Designing a minibinder for hydrogenase maturation factor HypA

The target, HypA: MSLAMNIVELVSAKAQDAGGQRVTSVELEAGTLSGVMVEALVFCFEAAARNTLAEGARLEVREVEGCGRCQGCGHSFALDSLLAQCPQCGGYGVETLQGRELKVVSLTVDE

The starting binder: SNKRIPVEGDPFSEDAARGVELAKKALAGTEEEQRYYISKIESPEVMRFLLRQLRKIPQSENVRKVMRLLEEALNN

Folding the sequences together gives this model.
């Protein structure tokens, strides 16, 4: 099941519970380490939202930059992959401090 | 007159997070451990996600071995 379809299902259910009004926008927080290609997601969201309460809604994505800390040596560094090797000690035991976020923060409905 | 509704919930967090932890163990492990941990990843979507993550890091022997295991799993 695609991410776009899961987002549409979540926000449509929330809008239905809140009175069944149309969704006009969706706020998504996405970390740069989530693997989300933002432009592709926005495009797929438009298609997935057809014939739902979210049809025509704008998907607004806020990005969170990746950051990690090596568990072996304590070095903190910017991450562009969840599987990054520590540049200082070569270990793969890198704790991701942020950048994995992938969540719907809110939606706006038309009243 | 728009109304903002707060939402709780994360549409995709658990499968990808577990896949990342399994991949880390495989990258640090022996060939036998690599096969074991990669075999625990069942979702093709998670496998494709992990391959994208692996292409972003230096292509060491262990990285190439883990990528090959994921690619083989996707073809079966």
């Amino acid at each position: 099941m695609s991410l776009a379809m899961n987002i549409v299902e979540l926000v449509s259910a929330k809008a239905q519970d809140a009175g069944g009004q149309r969704v006009t926008s969706v706020e998504l927080e996405a970390g740069t380490l989530s693997g989300v290609m933002v432009e592709a997601l926005v495009f797929c969201f438009e298609a997935a939202a057809r014939n739902t309460l979210a049809e025509g809604a704008r998907l607004e994505v806020r990005e969170v930059e990746g950051c990690g800390r090596c568990q072996g040596c304590g070095h903190s560094f910017a991450l562009d992959s969840l599987l990054a090797q520590c540049p200082q000690c070569g270990g793969y035991g890198v704790e991701t401090l942020q950048g994995r976020e992938l969540k719907v923060v809110s939606l706006t409905v038309d009243e | 007159s728009n109304k903002r509704i707060p939402v709780e919930g994360d549409p995709f967090s658990e499968d990808a997070a577990r896949g990342v932890e399994l991949a880390k163990k495989a990258l640090a492990g022996t060939e036998e451990e690599q096969r074991y941990y990669i075999s625990k990843i069942e979702s093709p979507e998670v496998m494709r996600f992990l391959l994208r993550q692996l292409r972003k890091i230096p292509q060491s022997e262990n990285v190439r071995k883990v990528m090959r295991l994921l690619e083989e799993a996707l073809n079966n």

All structures and binding outcomes here come from a model's predictions, and none has been measured.

What happens when the binder takes Ile5→Met, Asp10→Trp and Pro11→Ser? Ile5, in its first strand, lies against target Leu107 and Val109, Asp10 grazes target Leu102, and loop residue Pro11 meets target Leu3. The design is less likely to bind, by the model, so the starting sequence remains the working design. With no reliable placement on HypA, the contacts cannot show which mutation is responsible.

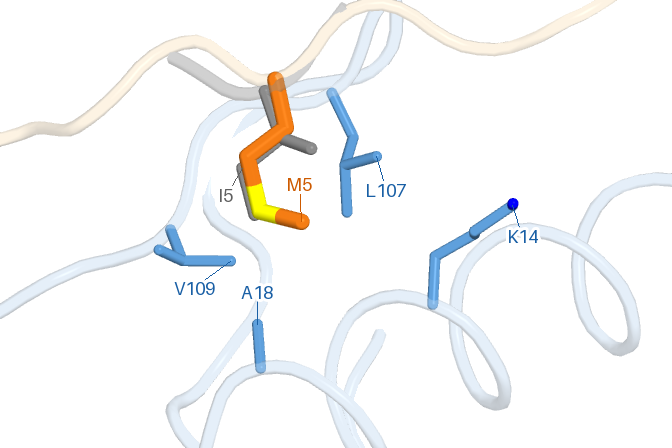
Ile5→Met near target Leu107 and Val109, with the old side chain gray, the new one orange and target residues blue. Dashes in these pictures mark polar contacts in a single prediction; the text follows the consensus of the predictions, so the two can differ.

How does Pro6→Ala fare, at a strand position that only brushes target Val105 and Ser106? The model finds binding about as likely, and proline stays. Alanine makes the same faint contacts, suggesting that the ring contributes little.

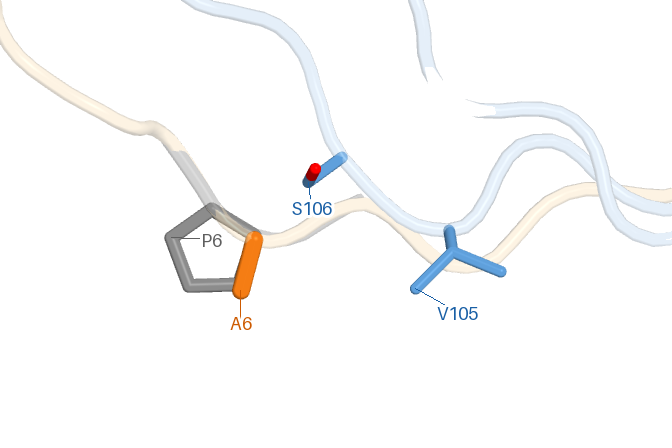
Pro6→Ala beside target Val105 and Ser106.

What about Phe12→Ile, Phe49→Pro and Arg52→Ala? Loop residue Phe12 touches target Leu102; in the binder's third helix, Phe49 covers target Ser34, Gly35 and Leu82, and Arg52 skims Gly35. This design is predicted less likely to bind and is dropped. It has no dependable bound structure, but proline, which lacks the backbone NH a helix needs, is a plausible cause.

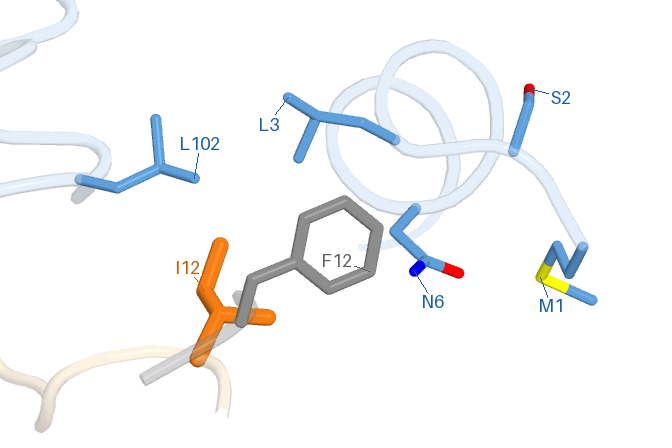
Phe12→Ile near target Leu3 and Leu102.

What do Gly9→Lys, Arg52→Met and Gln53→His do together? Gly9, in the second strand, scarcely reaches target Lys103 and Val104, Arg52 skims target Gly35, and Gln53 hydrogen-bonds to target Ser81 and Leu82. By the model, the result is more likely to bind, and it becomes the working design. Lys9 meets target Leu10 and pairs its backbone with target Val104, Met52 rests on Gly35, and His53 adds packing and a hydrogen bond to the backbone of target Leu33. Better strand pairing or a closer helix fit could explain the gain, but no mutation is isolated.

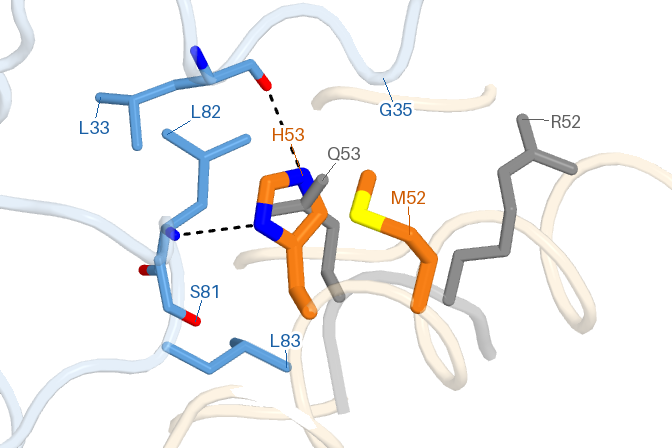
Gln53→His and Arg52→Met among target Leu33, Gly35, Ser81 and Leu82.

How does the binder respond to Arg4→Lys, Asp10→Asn and Leu54→Lys? Arg4 forms a salt bridge with target Glu27, Asp10 grazes target Leu102 and Lys103, and Leu54 leans on target Leu83. Binding is far less likely in the model, and all three are discarded. No trustworthy complex emerges; one possible cost is placing Lys54's charge against a hydrophobic leucine.

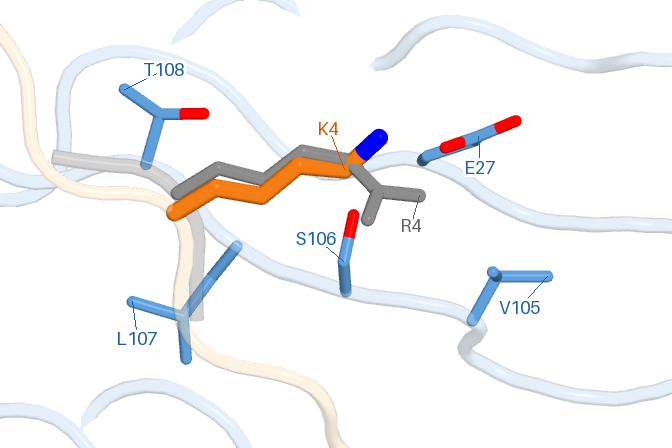
Arg4→Lys near target Glu27 and Ser106.

What does Leu54→Pro alone do to that helix contact with target Leu83? It is far less likely to bind, by the model, so leucine stays. The binder cannot be placed with confidence. Proline probably distorts the helix, and both replacements tried here remove a well-matched hydrophobic side chain.

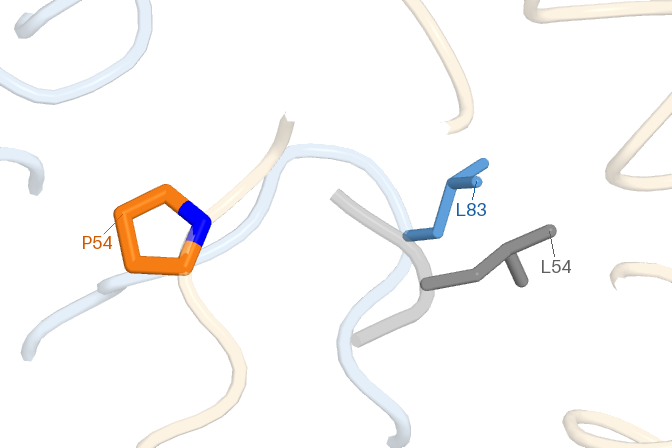
Leu54→Pro beside target Leu83, with the variant laid onto the earlier design's pose.

And Ala28→Gly, where the first helix just reaches target Tyr92? The predicted chance of binding hardly moves, and alanine is retained. Glycine keeps the same marginal contact, so the methyl group seems dispensable.

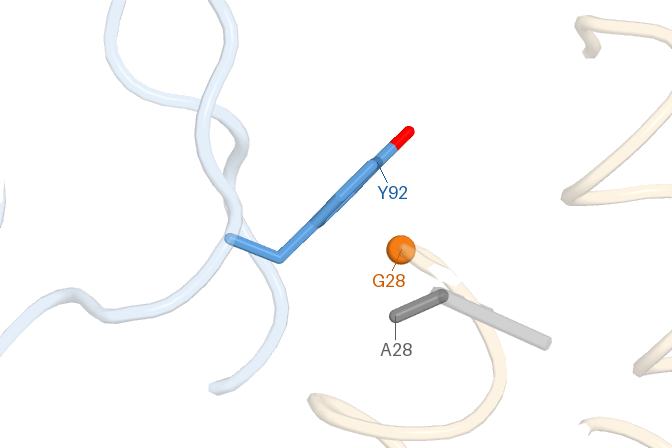
Ala28→Gly beside target Tyr92.

What follows from Arg4→Leu, Ala28→Pro and His53→Gln? Arg4 bonds to target Glu27 and Ser106, Ala28 brushes target Tyr92, and His53 nestles among target Leu33, Ser81, Leu82 and Leu83. The model rates this about as likely to bind, leaving the working design unchanged. Leu4 loses the salt bridge and hydrogen bond, Pro28 presses on Tyr92, and Gln53 keeps the hydrogen bonds to the Leu33 and Leu82 backbones. Unless the effects cancel, the salt bridge is optional and glutamine can stand in for histidine.

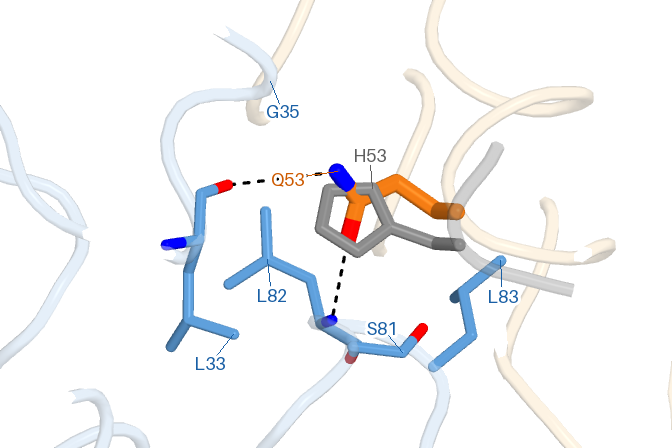
His53→Gln among target Leu33, Ser81, Leu82 and Leu83.

Where do Pro6→Thr, Met52→Asn and His53→Leu lead? Pro6 lightly touches target Lys14, Val105 and Ser106, Met52 covers target Gly35, and His53 bonds to the target backbone. The design is far less likely to bind, by the model, and is set aside. There is no reliable structure to inspect, but leucine's side chain cannot make the hydrogen bonds that histidine and glutamine share, which may contribute.

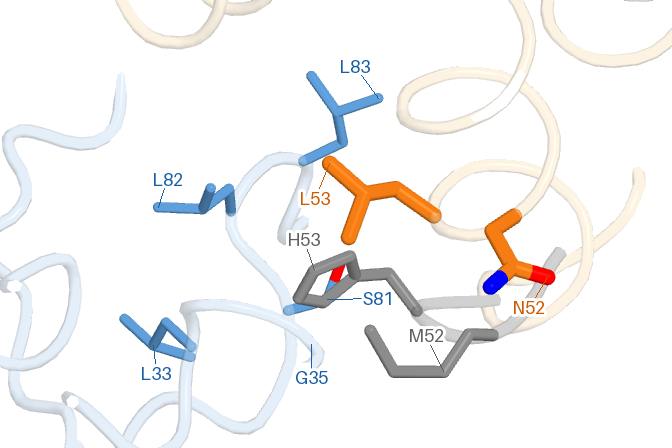
His53→Leu and Met52→Asn near target Leu33, Gly35 and Leu82.

What is the effect of Asn2→Leu and Lys3→Phe in the first strand? Asn2 touches target Thr108, while Lys3 lies against target Glu111 and pairs with the backbone of target Val109. Binding becomes more likely in the model, and both mutations enter the working design. Leu2 also reaches target Asp110, and Phe3 keeps the pairing while settling against target Ala18 and Val109. Added nonpolar packing probably helps, though the two contributions are not separated here.

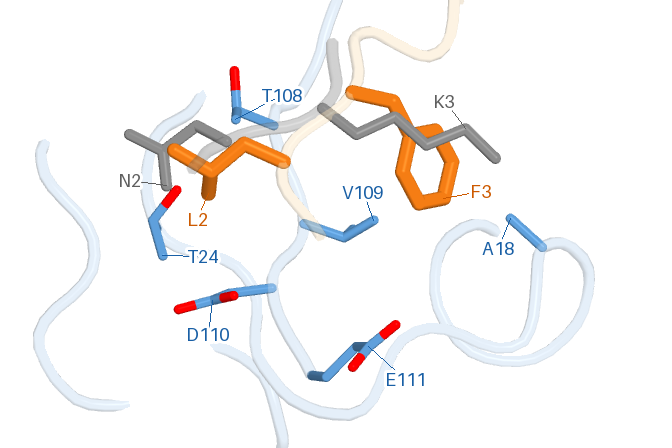
Lys3→Phe and Asn2→Leu near target Ala18, Thr108, Val109 and Asp110.

What about Pro11→Phe, in the loop that touches target Leu3, Leu102 and Lys103? This design is far more likely to bind, by the model, and becomes the working design. Phe11 fits against Leu3, Asn6, Ile7 and Leu10 of the target helix and Val104 of the target strand, and gains a backbone hydrogen bond to Leu102. The ring appears to fill a largely hydrophobic pocket, while removing proline may free the backbone to pair.

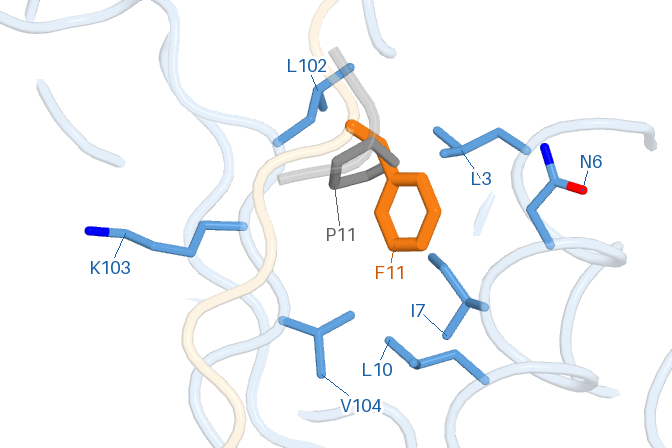
Pro11→Phe among target Leu3, Asn6, Ile7, Leu10 and Val104.

How do Ile5→Met, Phe12→Met and Leu27→Ala fare? Ile5 contacts target Leu107 and Val109, Phe12 now meets target Arg100, and Leu27, in the first helix, rests on target Tyr92. The model makes binding far less likely, and none is kept. Met5 trades Val109 for target Lys14 and Ala18, Met12 shifts to target Ser34 and Leu102, and Ala27 nearly loses Tyr92. Poorer strand packing or the shortened side chain at 27 could be responsible.

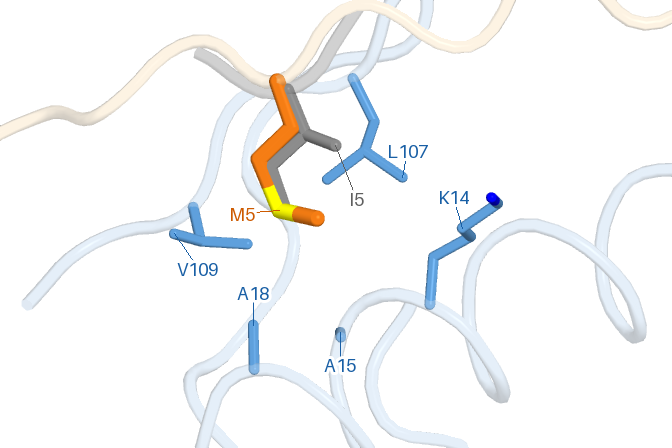
Ile5→Met among target Lys14, Ala18, Leu107 and Val109.

What happens with Phe3→Lys and Lys9→Ile? Phe3 touches target Ala18, Val109 and Glu111, and Lys9 lies along target Leu10. Predicted binding is about equally likely, so the working design stands. Lys3 exchanges nonpolar packing for a salt bridge with Glu111, and Ile9 preserves lysine's contacts. Both keep their backbone pairing, which may matter more than either side chain.

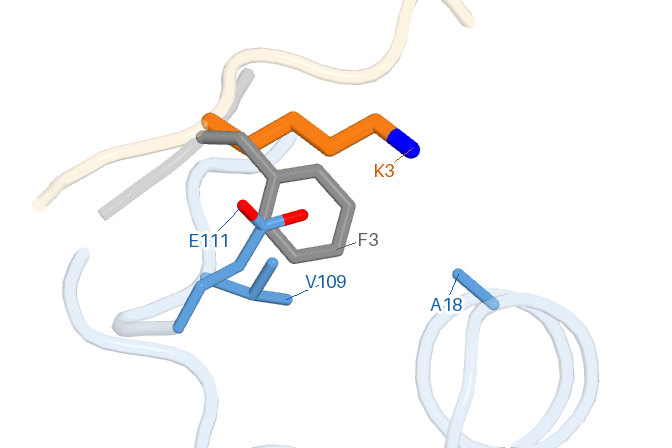
Phe3→Lys near target Ala18, Val109 and Glu111.

What do Phe3→Trp, Arg4→Asn and Val63→Tyr bring? Phe3 sits against target Ala18, Arg4 pairs with target Glu27, and Val63, in the fourth helix, grazes target Tyr92. The model sees little change in the likelihood of binding, and they are not adopted. Trp3 adds target Gly20, Asn4 replaces the salt bridge with further hydrogen bonds to the target strand, and Tyr63 meets Tyr92 and bonds to the backbones of target Leu83 and Gln85. The contacts do not explain why these additions yield no gain.

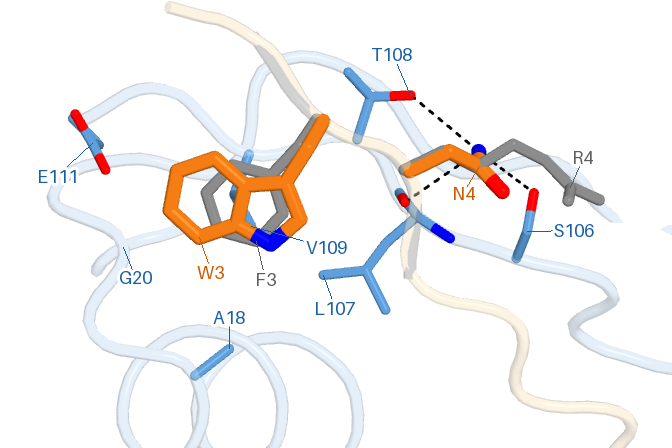
Phe3→Trp and Arg4→Asn near target Ala18, Gly20, Ser106 and Thr108.

What does reversing a charge with Lys9→Glu do beside target Leu10 and Val104? The design is about as likely to bind, by the model, and lysine stays. Glu9 keeps both the packing and the backbone hydrogen bond, so charge seems unimportant here.

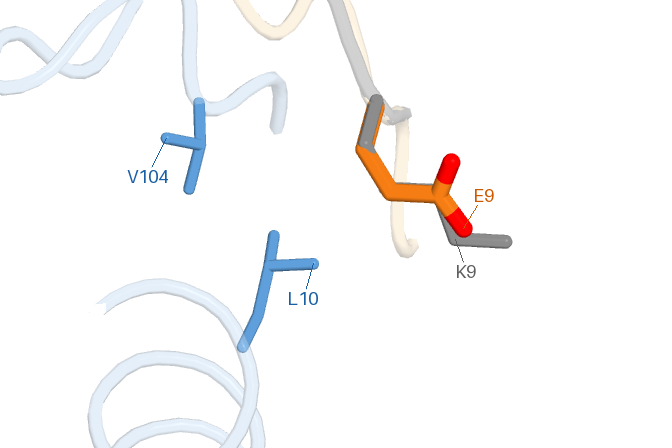
Lys9→Glu beside target Leu10 and Val104.

How about Phe3→Lys with Phe12→Ser, replacing rings that touch target Ala18 and Arg100, respectively? Modelled binding is about as likely as before, and the working design holds. Lys3 again forms a salt bridge with target Glu111, while Ser12 only skims target Arg100 and Leu102. Phe12 thus looks dispensable, which points toward Met5 or Ala27 in the earlier design containing Met12.

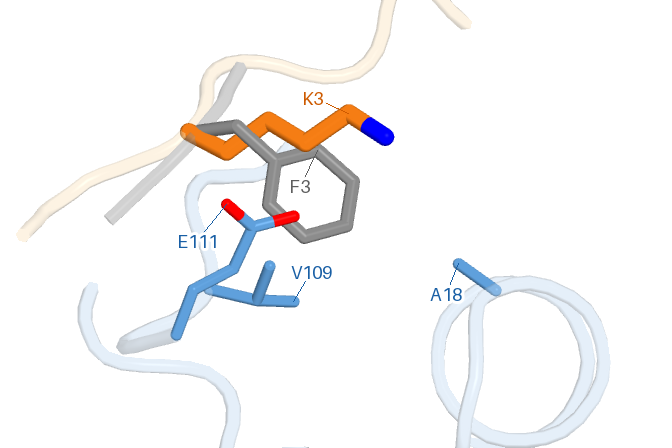
Phe3→Lys beside target Ala18, Val109 and Glu111.

What comes of Ser1→Lys and Phe11→Gly? Ser1 pairs its backbone with target Glu111, and Phe11 sits between the target helix and Val104. By the model, binding is far less likely, and both are rejected. Lys1 keeps its bond and adds packing, while Gly11 retains the backbone bond to target Leu102 but loses all the ring's contacts. Together with Pro11→Phe, this suggests that filling the pocket matters most.

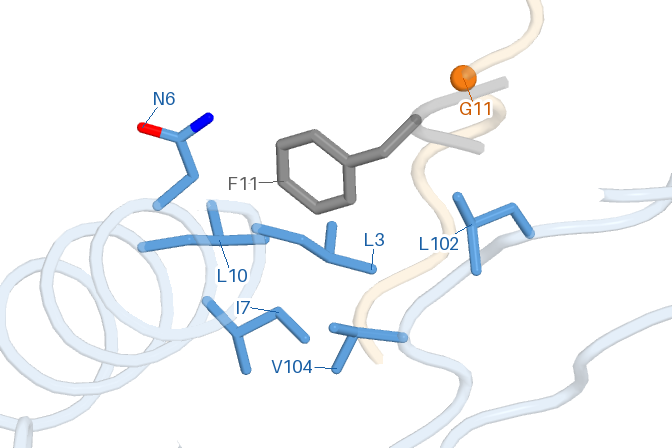
Phe11→Gly among target Leu3, Asn6, Ile7, Leu10 and Val104.

What does Pro6→Arg do next to target Val105 and Ser106, which proline scarcely contacts? The predicted likelihood of binding stays level, and proline remains. Arginine engages them no more closely, so, as with alanine, the side chain appears peripheral.

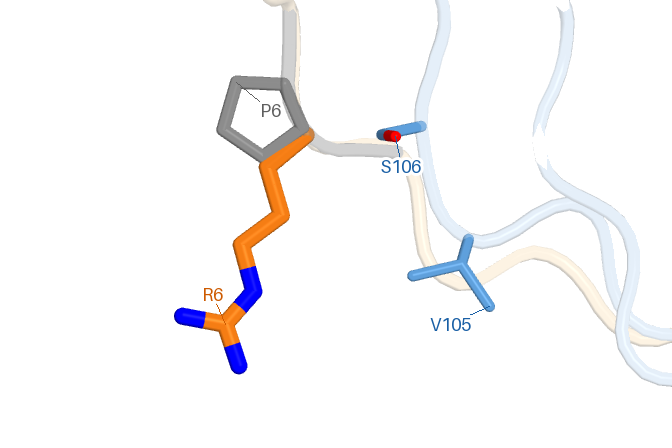
Pro6→Arg beside target Val105 and Ser106.

How do Phe3→Met, His53→Leu and Val63→Met fare? Phe3 touches target Ala18 and Val109, His53 bonds to target Leu33 and Leu82, and Val63 brushes target Tyr92. This design is less likely to bind, by the model, and is dropped. Met3 loses Ala18 and Met63 settles on Tyr92, while Leu53 still touches Leu82 but gives up both side-chain hydrogen bonds. Since binder positions 3 and 63 tolerate other changes, Leu53 is the likeliest cause, though it is never tested alone.

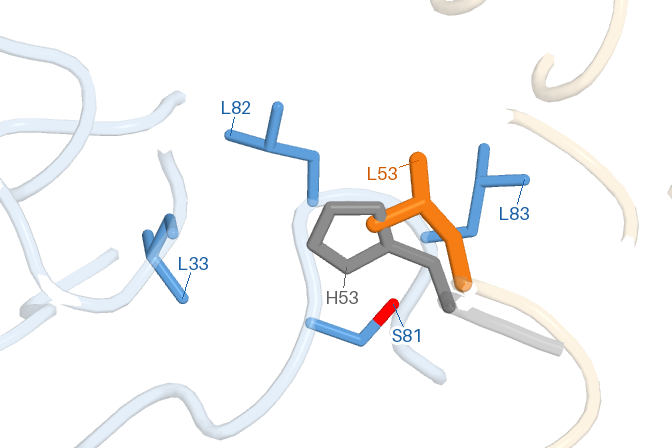
His53→Leu among target Leu33, Ser81, Leu82 and Leu83.

The best design overall carries Asn2→Leu, Lys3→Phe, Gly9→Lys, Pro11→Phe, Arg52→Met and Gln53→His. It is far more likely to bind than the start, by the model, and its interface is predicted with confidence.

Its sequence: SLFRIPVEKDFFSEDAARGVELAKKALAGTEEEQRYYISKIESPEVMRFLLMHLRKIPQSENVRKVMRLLEEALNN

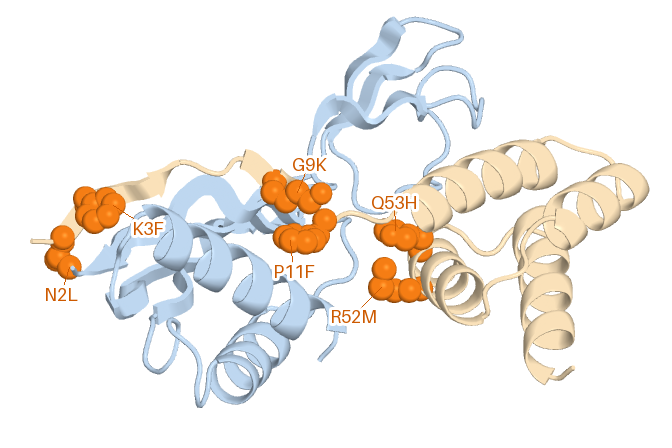
The whole final complex, with the target pale blue, the binder pale orange and side chains that differ from the start as orange spheres.

Against HypA, the predictions favor a binder whose N-terminal segment pairs backbone to backbone along target Leu102 to Glu111. Their clearest preference is for a large hydrophobic side chain at binder position 11, where phenylalanine fits against target Leu3, Ile7, Leu10 and Val104. In the binder's third helix, they favor a hydrogen-bonding histidine or glutamine at 53 and leucine at 54, beside target Leu83. Evidence from combined mutations more tentatively supports the binder's nonpolar Leu2, Ile5, Leu27, Phe49 and Met52, while positions 3, 4, 6, 9, 12, 28 and 63 accept some variety. The predictions argue against leaving the pocket at 11 empty, putting proline in the third helix, placing a charge at 54 or removing the polar group at 53.